# Designing a minibinder for an Aeromonas DUF2591 protein

The target is a DUF2591 domain-containing protein from Aeromonas: MMANTILVKTAELSGNALDWAVAKAAGLTEKDNGLRYDQLGRPTVAGEFAVSYQPSKNWGQCGSLIEKHNVWIGAPSKERPYWSAAIDFDDDESEAESPMVAVCRALVVKVFGDEVHVPAQLVGGAA

The starting design is a helical minibinder of 63 residues: SVSEEKRKELREKGLKAAKVIINQPDPYKAKRLAGRALSVLNSDEVPEDKKGEVEALKEIVAQ

The predicted pose of the binder on its target:
């Protein structure tokens, strides 16, 4: 399958596009994680069985990222009505309505910066 | 227990961030970031020439 990519602001990534970007940013490999991609380019990982890699929606997968990257998570407040996340002690913070999305965006910002090329077919709602 | 190598790594990252945090112009962001750095920085565990930065972070949090 040949896929075109589009440039997306990391702060706007969600769903499959975000999960794809996290798989790239996290440095998952076939050897260590059983990393593969389905026909749409969505990542899968393997333990006993292959499962979708959806760290933006899966607490177990997101928790591994939190642990590995020393992620700070801030709950919403009146001052900041969104979840926030930061890697290590970085000044850059990512925000989202979901703590898992905030964590995922923080990792993608850390590795790829404020914009990332993603396969166009993974951008939700584009069709 | 946390390894001594990991503790030293976190102290180094926290101290590296301290100068940036001290110069942060937004007082609410500075307070938030200073609290994070202080979670890994004990005054008795930093070099003498860096203890002033730890005290500056404490003052920011206290505001």

The site on the target consists mostly of loop residues: N70, R80, D88, F89, D90, D91 and E93. Strands contribute W72 and A86, and a helix adds E67. It is a largely acidic surface with two aromatic side chains.

All structures and binding effects described here come from computational prediction, not laboratory tests. The starting design, which has no reliable predicted position on the target, serves as the best design so far until a variant outranks it.

## 1. A37L

Q: Binder A37, in helix 2, has no assignable contacts. What does the larger side chain of A37L do?

A: The variant ranks about level with the start and is not kept. The binder's placement remains uncertain.

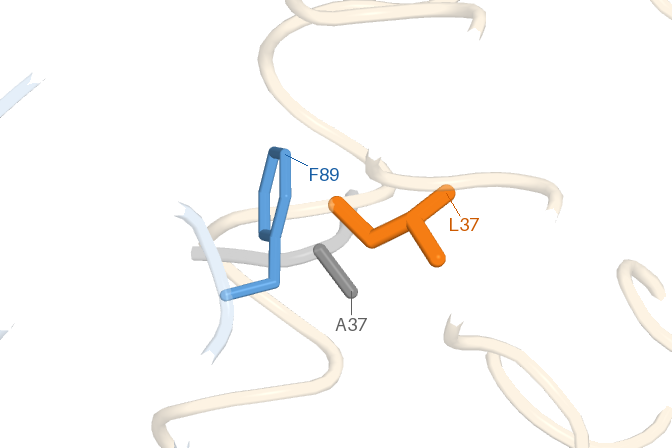
A37L near target F89, with the old side chain in gray, the new one in orange and target residues in blue. In every panel, a dashed line is a polar contact in that particular model; the text counts only contacts that most of the models share.

## 2. L10Y

Q: How does L10Y fare, putting an aromatic ring in helix 1 where the binder's leucine has no defined partner?

A: It scores below the start. The complex is still unresolved, so contacts cannot explain the drop.

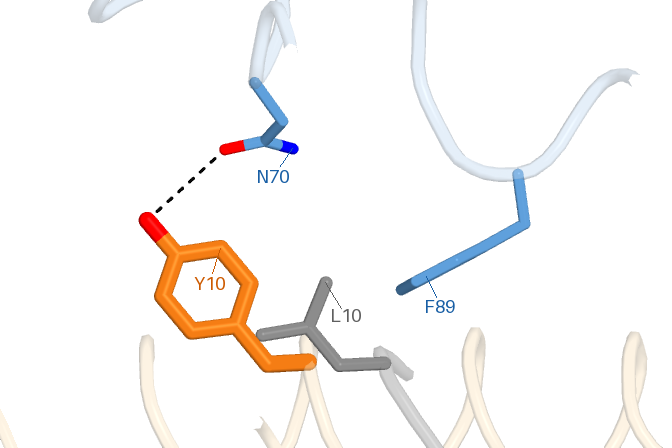
L10Y with target N70 and F89.

## 3. K13W

Q: Binder K13, in helix 1, also lacks established contacts. What happens when K13W trades its charge for a bulky ring system?

A: Predicted binding is weaker. No dependable arrangement emerges, though losing a positive charge may be costly against an acidic site.

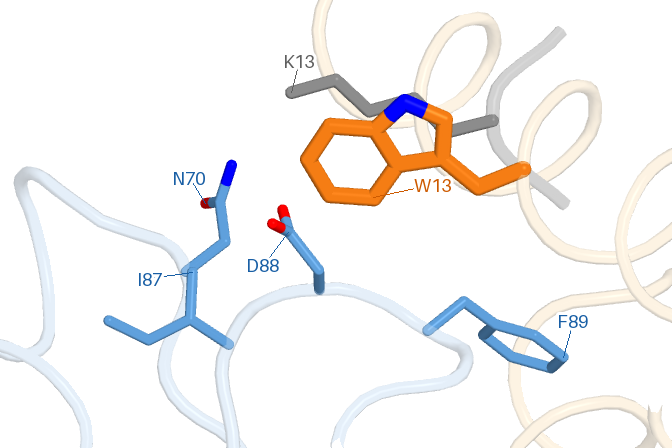
K13W beside target N70, I87, D88 and F89.

## 4. A17V

Q: What about A17V, which enlarges a helix 1 alanine whose target neighbors are undetermined?

A: This variant ranks lower. With the binder still unplaced, there are no contacts to show why.

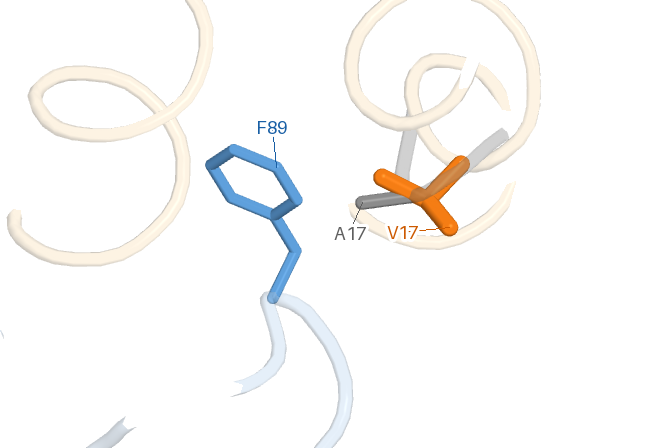
A17V next to target F89.

## 5. A18L

Q: The adjacent binder residue, A18, has no known partner either. Does A18L make a difference?

A: The score hardly moves, and alanine stays. The leucine makes no consistent contact with the target, which may be why.

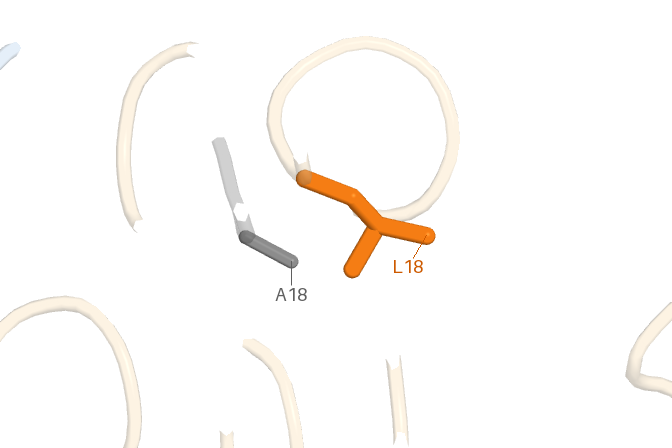
A18L, with no target residue close enough to draw.

## 6. V40I

Q: V40I adds a carbon to a valine in the binder's helix 2, whose contacts are unclear. How does it compare?

A: It is inferior by the score. The prediction offers no trustworthy interface from which to read a cause.

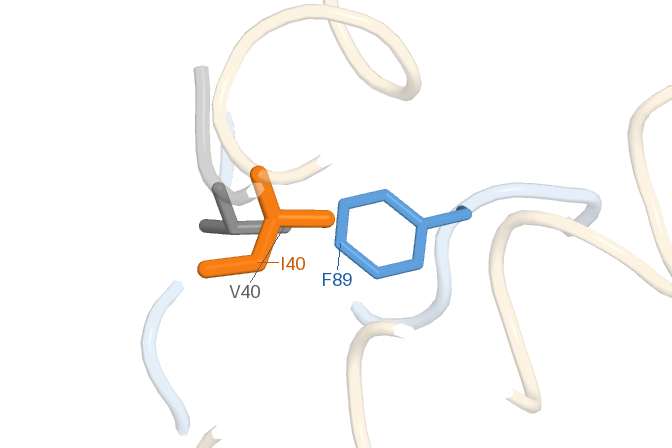
V40I alongside target F89.

## 7. L10F

Q: Binder L10 is still without defined contacts. How does L10F do, offering a ring without tyrosine's hydroxyl?

A: It ranks worse than the start, and the docking stays uncertain. Since both aromatics lose, leucine's shape may suit this position better.

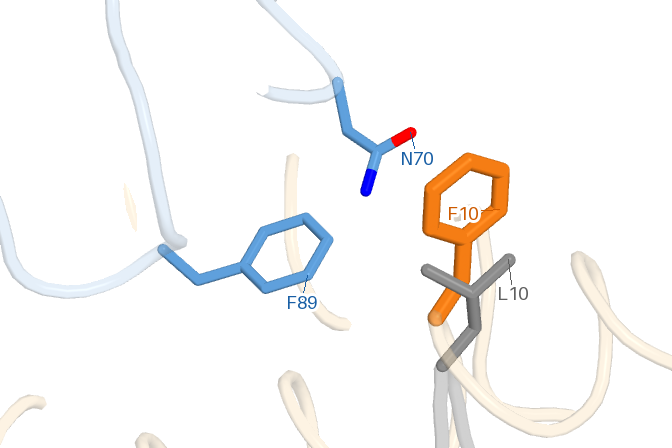
L10F with target N70 and F89.

## 8. K13Q

Q: What follows from K13Q, which replaces the binder's as yet unplaced lysine with a neutral, polar side chain?

A: The variant scores below the start. Its placement is unreliable too, but two very different uncharged replacements have now lost, suggesting that the charge matters.

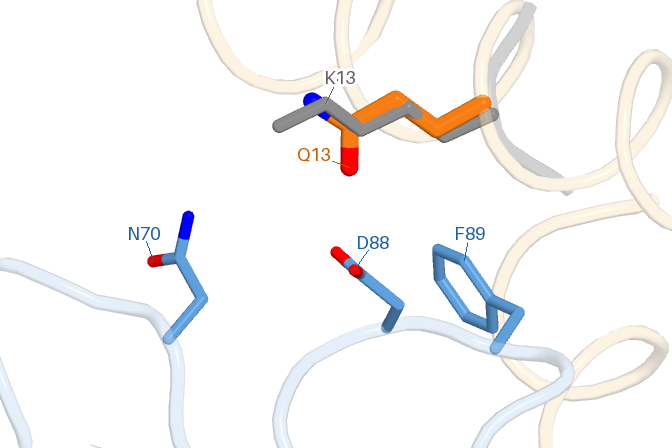
K13Q near target N70, D88 and F89.

## 9. V20R

Q: Binder V20, in helix 1, has no identifiable partner. What does the long, positive side chain of V20R do?

A: Predicted binding is far stronger, and this becomes the best design so far. The binder now takes a definite position. Its R20 lies against target D91, forms a salt bridge with it and hydrogen bonds to the backbone of target F89. Arginine can donate several hydrogen bonds at once, which probably lets it anchor the helix to this acidic loop.

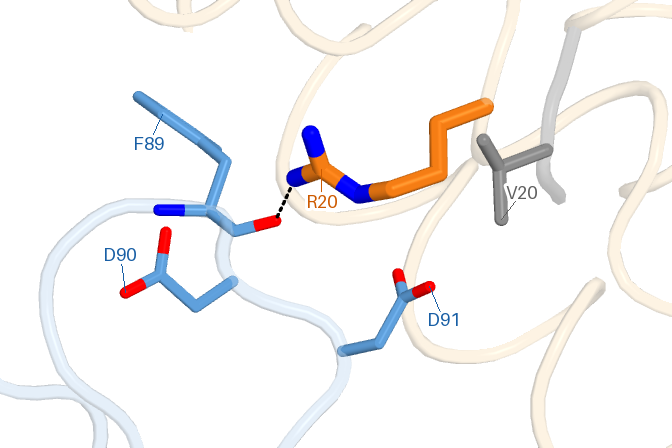
V20R with target F89, D90 and D91.

## 10. A17L

Q: With R20 in place, binder A17 just grazes target F89. What if A17L extends it?

A: The variant ranks far lower than the best design so far, and the binder loses its defined position. Valine also lost here, so there may be room for only a small side chain.

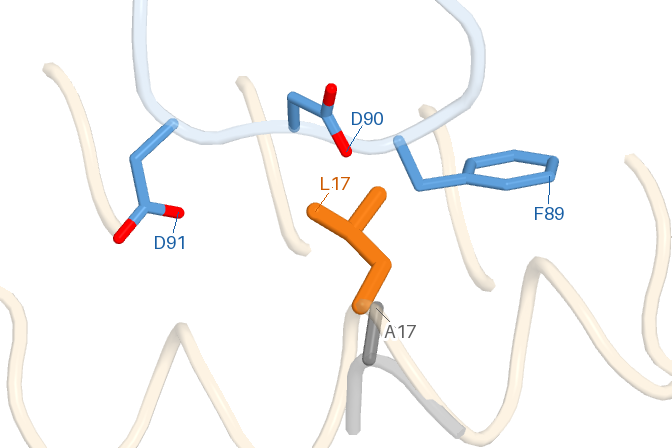
A17L laid onto the earlier design's pose, with target F89, D90 and D91.

## 11. L33I

Q: Binder L33, in helix 2, rests against target D91. Does moving its branch point with L33I matter?

A: The variant is superior by the score, so L33I is carried forward with V20R. I33 touches both F89 and D91 of the target. Elsewhere, binder A37 meets target F89 and binder Q24 gains a hydrogen bond to target D91, while binder K29 loses its bond to that residue's backbone. Isoleucine's shape seems to seat helix 2 more closely around the aromatic ring.

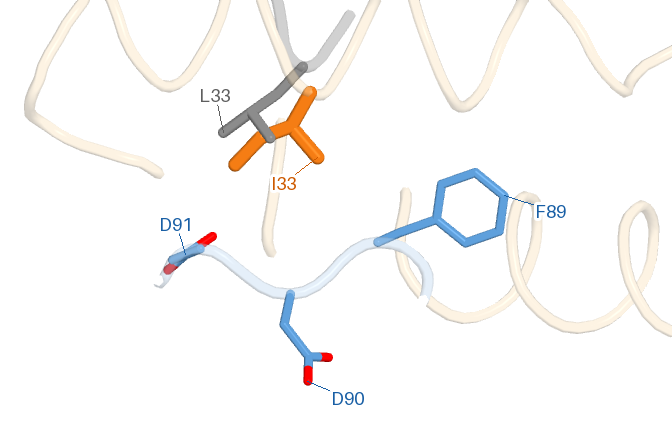
L33I beside target F89, D90 and D91.

## 12. S39L

Q: Binder S39, in helix 2, only brushes target W72. What comes of making it larger and hydrophobic with S39L?

A: It scores far below the best design so far. The leucine does pack against W72, so the contacts leave the loss unexplained. An added hydrophobic contact does not guarantee a better design.

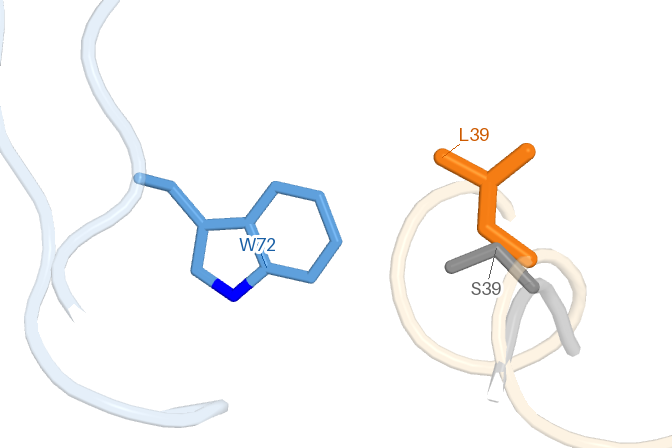
S39L next to target W72.

## 13. L10S

Q: Binder L10 now sits against target N70 and F89. How does the small, polar replacement L10S fare?

A: Predicted binding is far weaker, and the binder can no longer be placed reliably. Serine presumably leaves F89 less covered. Together with the aromatic variants, this points to a need for a medium-sized aliphatic side chain.

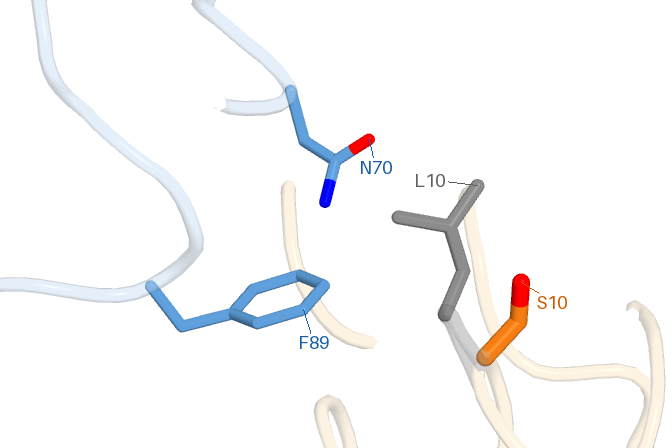
L10S laid onto the earlier design's pose, with target N70 and F89.

## 14. K13L

Q: Binder K13 lies along target D88 and F89 and forms a salt bridge with D88. What is the effect of K13L?

A: The variant ranks far worse. Leucine keeps the contact with F89 but loses D88. Lysine likely does two jobs, with its carbon chain on the ring and its charged tip on the acid, and none of its tested replacements supplies that charge.

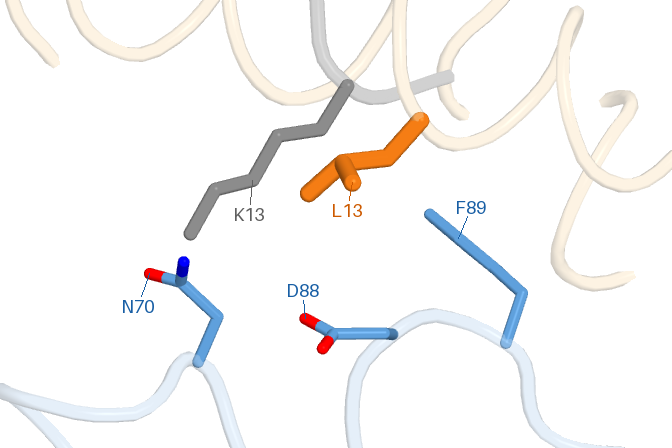
K13L near target N70, D88 and F89.

## 15. G14A

Q: Binder G14, in helix 1, makes only glancing contact with target F89. What does the added methyl group of G14A change?

A: The variant ranks higher, and G14A joins V20R and L33I. A14 packs against target F89, and binder V40 now reaches target W72. Binder K29 regains its hydrogen bond to the backbone of target D91, while binder Q24 loses its bond to D91. The methyl probably fills a small gap, and alanine may also steady the helix better than glycine.

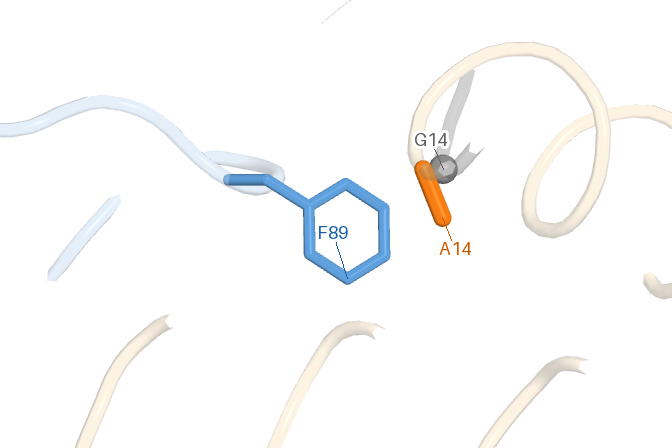
G14A alongside target F89.

## 16. G52L

Q: Binder G52, in helix 3, has no lasting contact with the target. How does G52L compare?

A: It ranks about the same and is not adopted. Leucine finds no regular partner either, presumably because this position lies away from the interface.

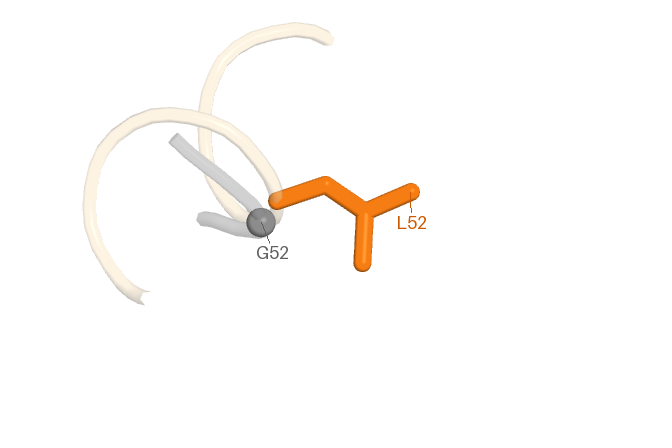
G52L, with no target residue near enough to show.

## What this target wants from a binder

The best design overall carries G14A + V20R + L33I and ranks far higher than the start, with a confidently predicted interface: SVSEEKRKELREKALKAAKRIINQPDPYKAKRIAGRALSVLNSDEVPEDKKGEVEALKEIVAQ

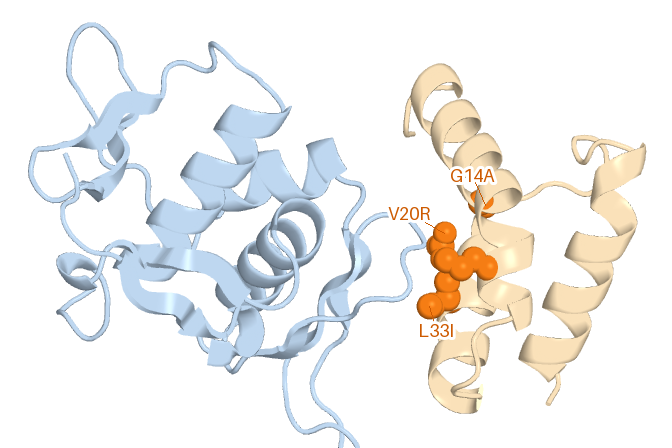
The final complex, with the target in pale blue, the binder in pale orange and side chains that differ from the start as orange spheres.

The predictions favor a snug, nonpolar pocket around target F89, lined by binder L10, A14, I33, A37 and V40, with K13 and R36 alongside. Among the residues tried, leucine suits position 10, alanine suits 14 and 17, and isoleucine suits 33.

Around that pocket, they favor long, positive side chains facing the target's acids. Binder R20, paired with target D91, brings the largest gain, and binder K13, paired with target D88, outranks every replacement tried.

Other modelled contacts are untested by substitution. Binder R32 and R36 form salt bridges with target E93, although R32 also sits near the like charge of target R80. Binder R36 leans on target W72, and binder K29 bonds to the backbone of target D91. Binder K6 and E9 hydrogen bond to target N70, with K6 also reaching the backbone of target E67.

On the binder, the predictions argue against removing the charge at 13, putting an aromatic residue or serine at 10, and enlarging 17, 39 or 40. Leucine at 18, 37 or 52 brings no clear benefit. What they reward is a close fit around target F89, supported by positive charges on the neighboring aspartates.